Engineer: What surface does the binder cover on our target, the [ribosomal protein bS18]-alanine N-acetyltransferase from Idiomarina xiamenensis?

Analyst: It covers a stretch of strands, a helix and the neighbouring loops, where aromatic, aliphatic and charged side chains mingle. All structures and outcomes here are model predictions, untested by experiment.

Engineer: The target sequence is: MSAVRLTEFVPQLTHYSIEQQSHPLPWSEKNFCSCQGSQYRNRLLSIADEAIGFSICQQVFDEITLMNIAVLPSFRGQGWGAYLLRDVIDYSKHKRLTLWLEVRASNHVAISLYRQYGFCEVGRRPNYYPCENKAHEDALVMRWQHAE

The starting design, a 73-residue minibinder, is: MLRLVRQLGFESPEVLDAAERFWERYSPRVFILAVLALAEGLVTEEEVSEDADAFPPGEGDEELLERYERLRQ

Co-folded model of the target and the binder:
């Protein structure tokens, strides 16, 4: 079987096609490629040396936020999203961090995955995410923390 | 999360109010970058307060990300 690798990376133009293909309203190239510096924890998922997904997190003190997570559409439904999420959770557990994310209220697949892995909804931002046709959609604020 | 702002040592009502507006209006990425920039002395409290009001809710993320990311590079 092809080698599965999960490595640290700085998002660059060569990775941007994953962002474009994975999100209906992707980050701009400039903002995607600017995720560098000590506050970022970015992981690239590769199979047989082909990049197929990533996670982008920012950490401050004892809090870490999953800002962006993506798996190429052709690799979805195979558990790679959960694989990337587990990597972030394991890191957060090891470092004793509280893990945050925000997700479009309509993204039921992602929400179900997050709940399965122990995230709880703790808030909602009304009309936060832009949609097509200038409409906006709520964001769910979700939190993971290890049991005390 | 105003807790992060306090953990970085900012307790003035003006800074906390500006941070709350950032949290309510912009993405977590923008919020975290603005708070870090303030803590690192890359921007002033006045600049953060002005940026907090620069765009209507749900707008301005792209512009503010460009500003704050550039400051760190």
């Amino acid at each position: 079987m092809s080698a599965v690798r999960l490595t640290e990376f700085v998002p660059q133009l060569t990775h941007y096609s994953i962002e474009q293909q994975s999100h209906p309203l992707p980050w701009s190239e400039k903002n995607f490629c600017s995720c560098q510096g000590s506050q970022y924890r970015n992981r690239l998922l590769s199979i047989a040396d082909e990049a197929i997904g990533f996670s982008i997190c920012q950490q401050v003190f004892d809090e870490i936020t999953l800002m962006n997570i993506a798996v190429l559409p052709s690799f979805r439904g195979q558990g790679w999203g959960a694989y990337l999420l587990r990597d972030v959770i394991d890191y957060s557990k090891h470092k004793r961090l509280t893990l945050w994310l925000e997700v479009r209220a309509s993204n039921h697949v992602a929400i179900s995955l997050y709940r399965q892995y122990g995230f709880c909804e703790v808030g909602r931002r009304p009309n936060y995410y832009p949609c097509e046709n200038k409409a906006h959609e709520d964001a769910l604020v979700m939190r993971w923390q290890h049991a005390e | 999360m105003l807790r992060l702002v306090r953990q970085l040592g900012f307790e003035s009502p003006e800074v906390l109010d500006a941070a709350e507006r950032f949290w309510e209006r912009y993405s977590p990425r923008v919020f975290i970058l603005a708070v870090l920039a303030l803590a690192e002395g890359l921007v002033t409290e006045e600049e953060v307060s002005e940026d907090a009001d620069a765009f209507p809710p749900g707008e301005g993320d792209e512009e503010l990300l460009e500003r704050y990311e550039r400051l760190r590079q």

Every swap is in the binder, and each round builds on the best design so far. We begin with R3K in helix 1 and L36I in helix 3. Does this variant retain less predicted affinity than the start?

Analyst: Yes, it retains less, so the start stays. Neither design can be placed reliably on the target, leaving no contacts to explain the difference.

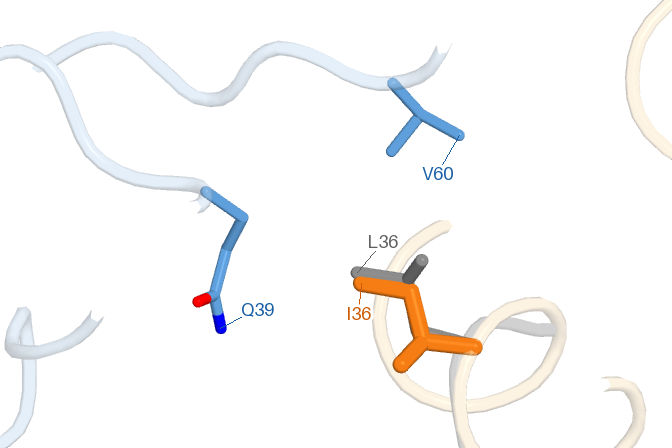
L36I near target Q39 and V60, with the old side chain gray, the new one orange and target residues blue. Dashes in these pictures mark polar contacts in a single prediction; some don't hold up in repeat predictions, and the text doesn't count them.

Engineer: P28I changes a helix 3 proline that has no defined partner. How does it affect modelled recognition of the target?

Analyst: Recognition improves, and the swap is kept. The binder now has a defined position, with I28 against target T65 and E102 and its backbone hydrogen bonded to E102. Isoleucine probably helps by supplying both nonpolar bulk and the backbone NH that proline lacks.

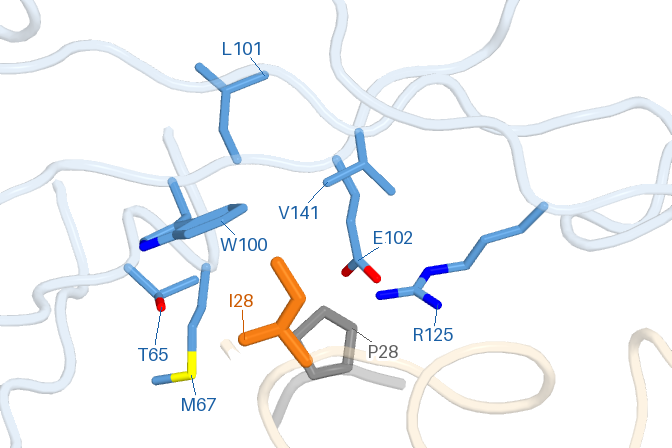
P28I among target T65, W100, E102 and their neighbours.

Engineer: W23, in helix 2, rests against target W100 and V141, and its backbone bonds to target R125. Is predicted binding stronger or weaker with W23F?

Analyst: Neither; it is about equal, and W23 stays. Phenylalanine loses V141 but keeps W100 and the backbone bond, so a smaller aromatic ring seems sufficient.

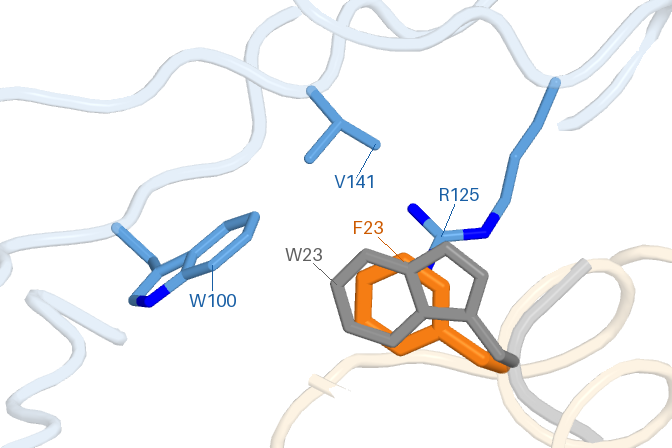
W23F beside target W100, R125 and V141.

Engineer: Next come M1I and E66A. M1, at the chain's tip, lies against target E63 and W100, while E66 in helix 5 meets target K30. Is expected affinity lower?

Analyst: Yes, and both swaps are dropped. The binder's placement becomes uncertain. Isoleucine lacks methionine's flexible reach and alanine cannot complement a lysine's charge, so either could be responsible.

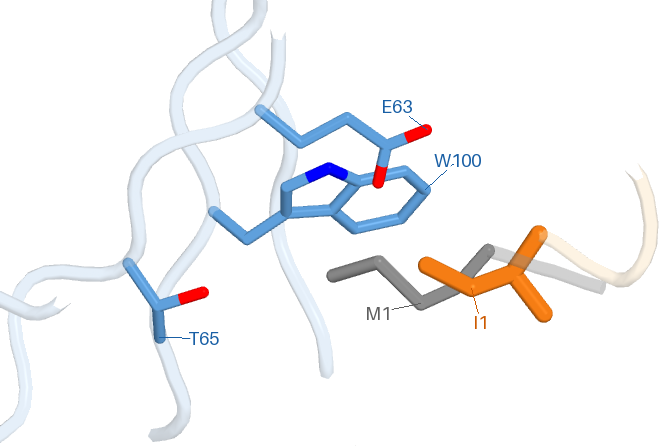
M1I near target E63, T65 and W100.

Engineer: What happens to modelled recognition if W23F comes with I28Q? W23 contacts target W100, V141 and R125, and I28 contacts target T65 and E102.

Analyst: Recognition suffers, no dependable binding position remains, and the pair is discarded. Since W23F alone makes little difference, suspicion falls on glutamine, whose polar amide may substitute poorly for isoleucine's hydrocarbon.

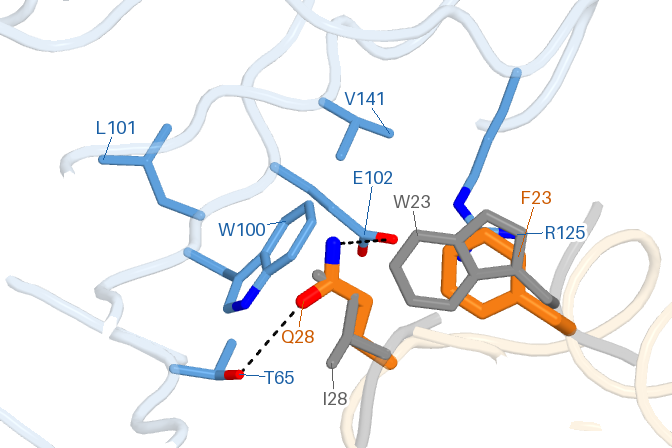
I28Q and W23F with target T65, W100, E102, R125 and V141.

Engineer: In helix 5, E62 hydrogen bonds to target S28 and N31, and R70 sits near the like charge of target K30. Do E62V and R70Q make predicted binding stronger or weaker?

Analyst: About equal, so neither is adopted. V62 has no lasting contact, and Q70 only grazes K30. Relief from repulsion may offset the lost hydrogen bonds, or neither may matter much.

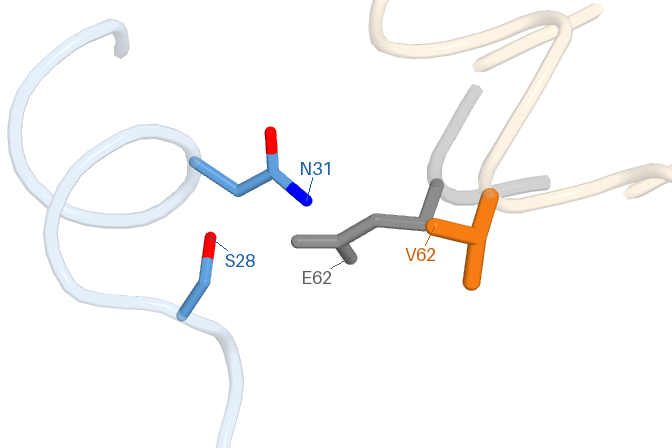
E62V near target S28 and N31.

Engineer: G58, in a binder loop, just brushes target N127, Y128 and H136. Does G58F retain less computed affinity?

Analyst: No, it holds more and becomes the best design so far. F58 settles against target Y128, Y129 and P130, and binder P57 also meets Y128, although binder S27 loses it. Tyrosine and proline rings offer broad nonpolar faces, which phenylalanine can probably cover where glycine cannot.

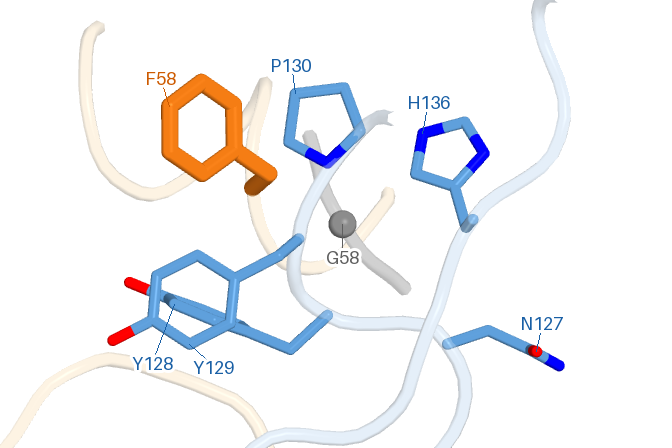
G58F beside target Y128, Y129, P130 and their neighbours.

Engineer: L4 in helix 1 leans on target V60 and F61, and the loop residue Y26 bonds through its backbone to target R125. How do L4K and Y26F affect predicted recognition?

Analyst: It suffers badly, and both are dropped. The model can no longer place the binder with confidence. A charged lysine against that greasy patch is the likelier cause, though the loss of tyrosine's hydroxyl is not tested separately.

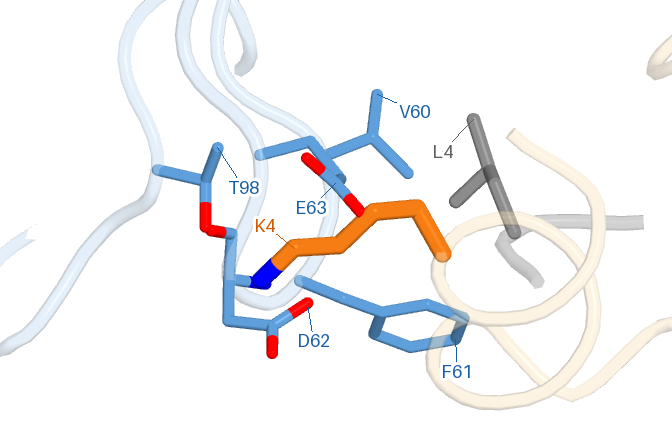
L4K near target V60, F61 and E63, with the two designs superimposed.

Engineer: Now Y26H with E69Q. Y26 has that backbone bond to target R125, while E69 in helix 5 touches target S34 and hydrogen bonds to target Y40. Is modelled binding stronger or weaker?

Analyst: Stronger, and both carry forward. H26 lightly touches target E102, R125 and Y128, Q69 hydrogen bonds to S34, and binder R29 gains contact with target W27. That added packing may help, but neither swap can be credited alone.

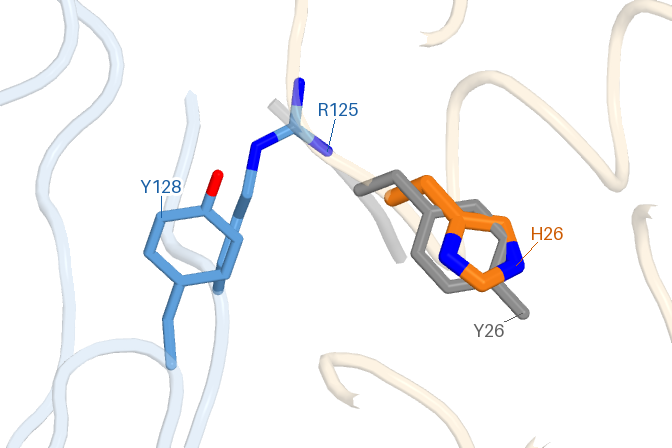
Y26H beside target R125 and Y128.

Engineer: E62 hydrogen bonds to target N31, and its helix 5 neighbour L65 rests against the same residue. Do E62M and L65I lower expected affinity?

Analyst: No, they raise it, and both are kept. M62 makes a backbone hydrogen bond with N31 and I65 still touches it, while binder I32 loses target Q58. These contacts don't clearly explain the gain. Removing the charge is unlikely to be the whole answer, given the neutral round containing E62V.

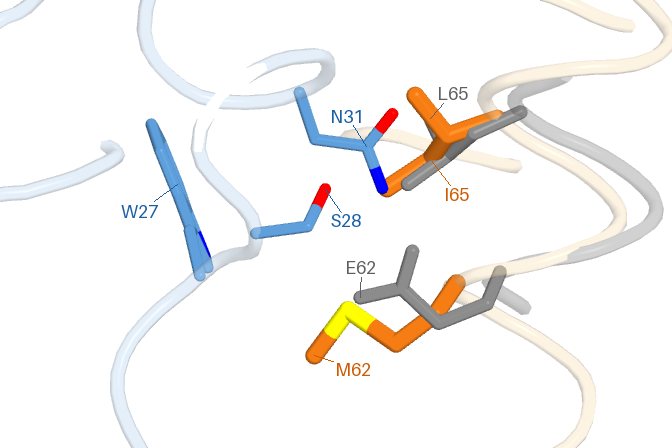
E62M and L65I near target W27, S28 and N31.

Engineer: I28 still sits against target T65 and E102, with its backbone bond to E102. What does I28K do to computed recognition?

Analyst: Recognition falls sharply, so isoleucine stays. K28 keeps T65 and the backbone bond, reaches target W100 and forms a salt bridge with target E63, while binder M1 loses E63. The salt bridge probably cannot repay the cost of taking a charge out of water and giving up isoleucine's fit.

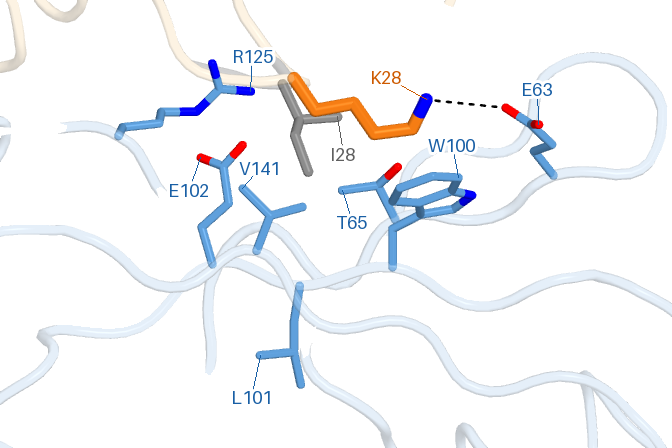
I28K among target E63, T65, W100 and E102.

Engineer: R3 makes only glancing contact with target E63. Is predicted binding stronger or weaker with R3A?

Analyst: Weaker, and R3 is retained. Alanine makes no steady contact. Target D62 and E63 are both acidic, so arginine may provide attraction even without close packing.

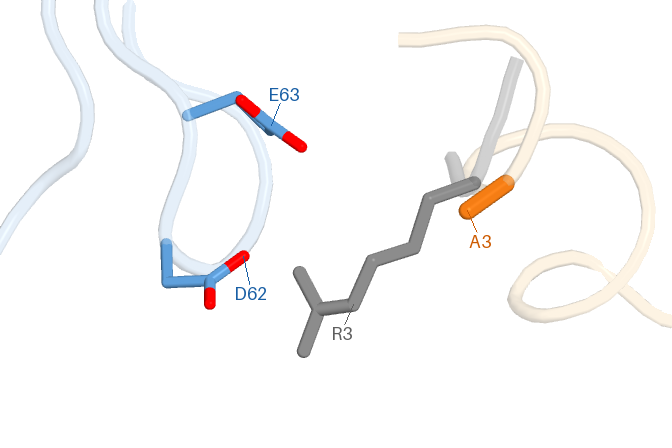
R3A near target D62 and E63.

Engineer: Consider I28V with R29Y, both in helix 3. I28 meets target T65 and E102. R29 lies against target W27 and M67 and hydrogen bonds to target S34 and the backbone of target N31. Is less modelled affinity retained?

Analyst: Yes, far less, and both are dropped. The binder sits differently, with V28 against target E63 and W100, and Y29 against target Q39, Q58, Q59 and V60. Tyrosine probably cannot reproduce arginine's hydrogen bonds, though the shorter valine may contribute too.

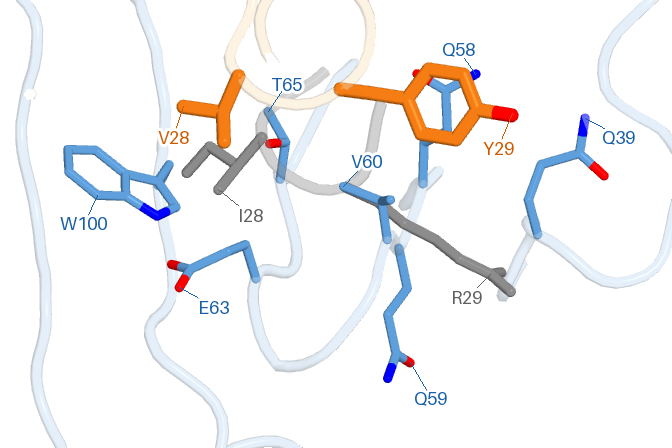
R29Y and I28V with target Q39, Q58, V60, E63 and W100, the two designs superimposed.

Engineer: How do R29A and F58G affect predicted recognition? R29 has those same partners, and F58 now covers target L25, Y128, Y129 and P130.

Analyst: Recognition suffers greatly, so neither is kept. The binder shifts, A29 keeps target M67 and makes a backbone bond with target Q58, and G58 scarcely reaches Y128. Reversing the helpful G58F probably accounts for some of the loss, so alanine's share is unclear.

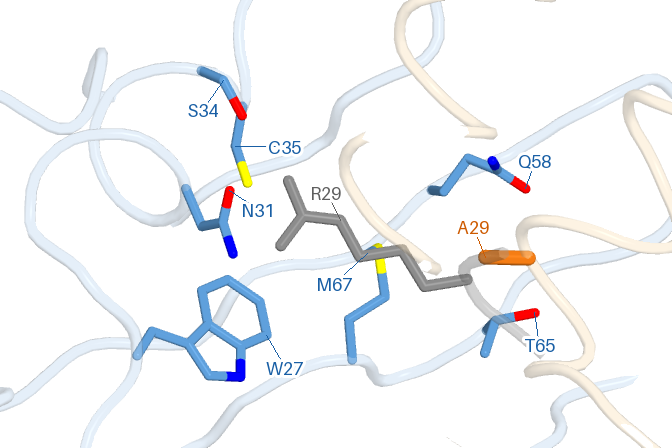
R29A among target W27, N31, S34, Q58 and M67.

Engineer: R25 in helix 2 skims target R125 and Y128, while R29 holds target W27, M67, N31 and S34. With R25P and R29I, is expected binding stronger or weaker?

Analyst: Much weaker, and both are discarded. P25 keeps the faint contacts, but the binder slides, taking I29 to target Q58 and V60 and pulling binder M1 and L4 away from partners. Proline may distort the helix. Still, every variant lacking R29 moves, which suggests that this arginine fixes the binder's position.

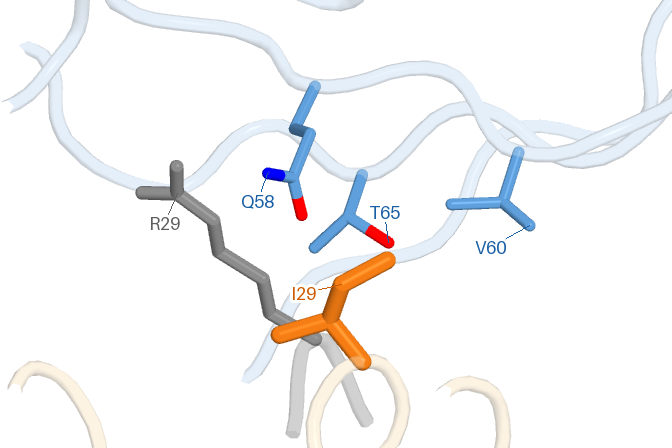
R29I near target Q58, V60 and T65, with the two designs superimposed.

Engineer: E59, at the start of helix 5, only brushes target P130 and H136. Does E59P retain less predicted affinity?

Analyst: Yes, much less, so E59 stays. P59 has no persistent contact, but losing such light touches hardly explains the drop. Proline's rigid backbone may disturb the placement of neighbouring F58.

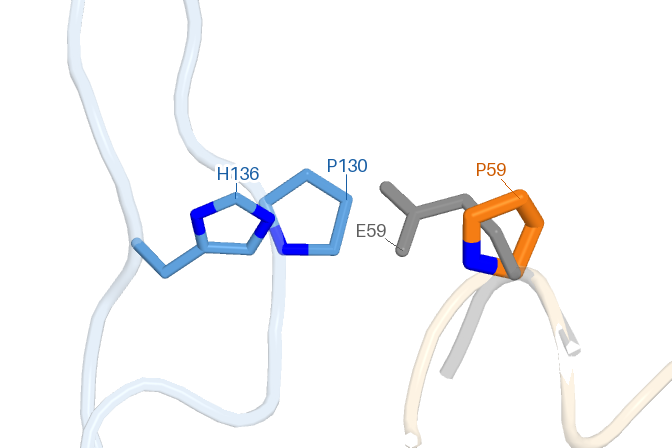
E59P near target P130 and H136.

Engineer: In the best design so far, H26 makes a backbone bond to target R125. What does H26E do to modelled recognition?

Analyst: It suffers severely, and histidine is retained. E26 makes the same bond, so the contacts don't explain this. Repulsion from nearby target E102 is one possibility.

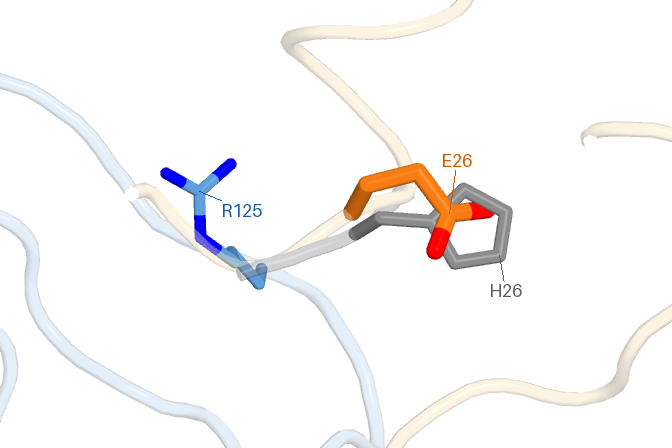
H26E beside target R125.

Engineer: L16 in helix 2 has no steady partner on the target, and Q69 hydrogen bonds to target S34. Do L16H and Q69T make computed binding stronger or weaker?

Analyst: Stronger, and both carry forward. H16 also stays clear of the target, T69 only grazes S34, and binder L4 loses target F61. The contacts offer no explanation, although the Q69 hydrogen bond appears dispensable.

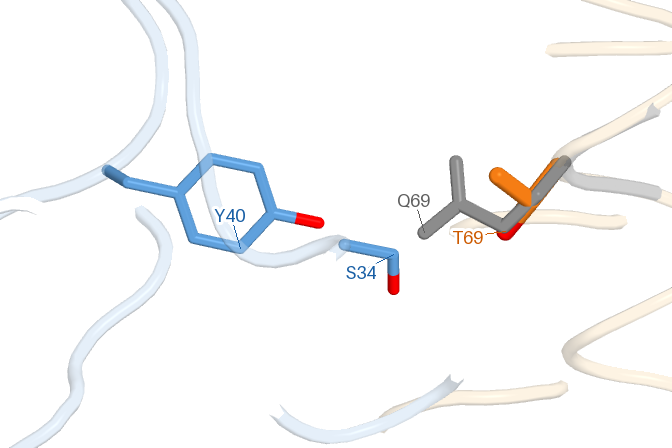
Q69T near target S34 and Y40.

Engineer: Take I28V with D61I. I28 contacts target T65 and E102, while D61 in helix 5 both touches and hydrogen bonds to target Y128. Is predicted affinity lower?

Analyst: Yes, far lower, and both are dropped. The binder has no reliable placement. Isoleucine cannot make aspartate's side-chain hydrogen bond, and valine may underfill its site. Both variants containing I28V fare badly, but neither isolates it.

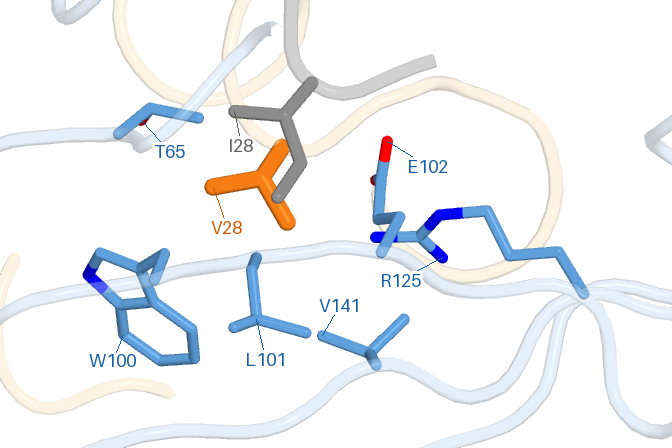
I28V among target T65, W100, E102 and their neighbours.

Engineer: Which design is best overall?

Analyst: The one combining L16H, Y26H, P28I, G58F, E62M, L65I and E69T, the last reached by way of glutamine. It is predicted to bind far better than the start, with a confidently modelled interface.

Its sequence is: MLRLVRQLGFESPEVHDAAERFWERHSIRVFILAVLALAEGLVTEEEVSEDADAFPPFEGDMELIERYTRLRQ

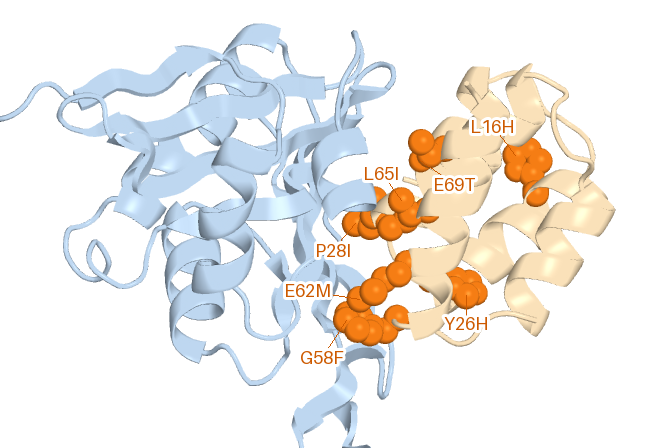
The final complex, with the target pale blue, the binder pale orange and side chains that differ from the start as orange spheres.

Engineer: So what does this target want from a binder?

Analyst: The predictions most clearly favor isoleucine at binder position 28, against target T65 and E102 with its backbone free to hydrogen bond, and phenylalanine at 58, covering target L25, Y128, Y129 and P130. They also favor a positive side chain at 3, where arginine ends up forming salt bridges with target D62 and E63.

With less certainty, since these positions change only alongside others, they favor arginine at 29 to reach target W27, N31, S34 and M67, and nonpolar residues at 1 and 4 for target W100 and V60. The same goes for aspartate at 61, bonding to target Y128, and glutamate at 66, pairing with target K30. Position 23 accepts either tryptophan or phenylalanine against target W100.

The predictions disfavor proline or lysine at 28, and probably glutamine or valine there, along with glutamate at 26, proline at 59 and probably a charge at 4. As I28K suggests, a new salt bridge may be poor compensation for a well-fitted nonpolar side chain.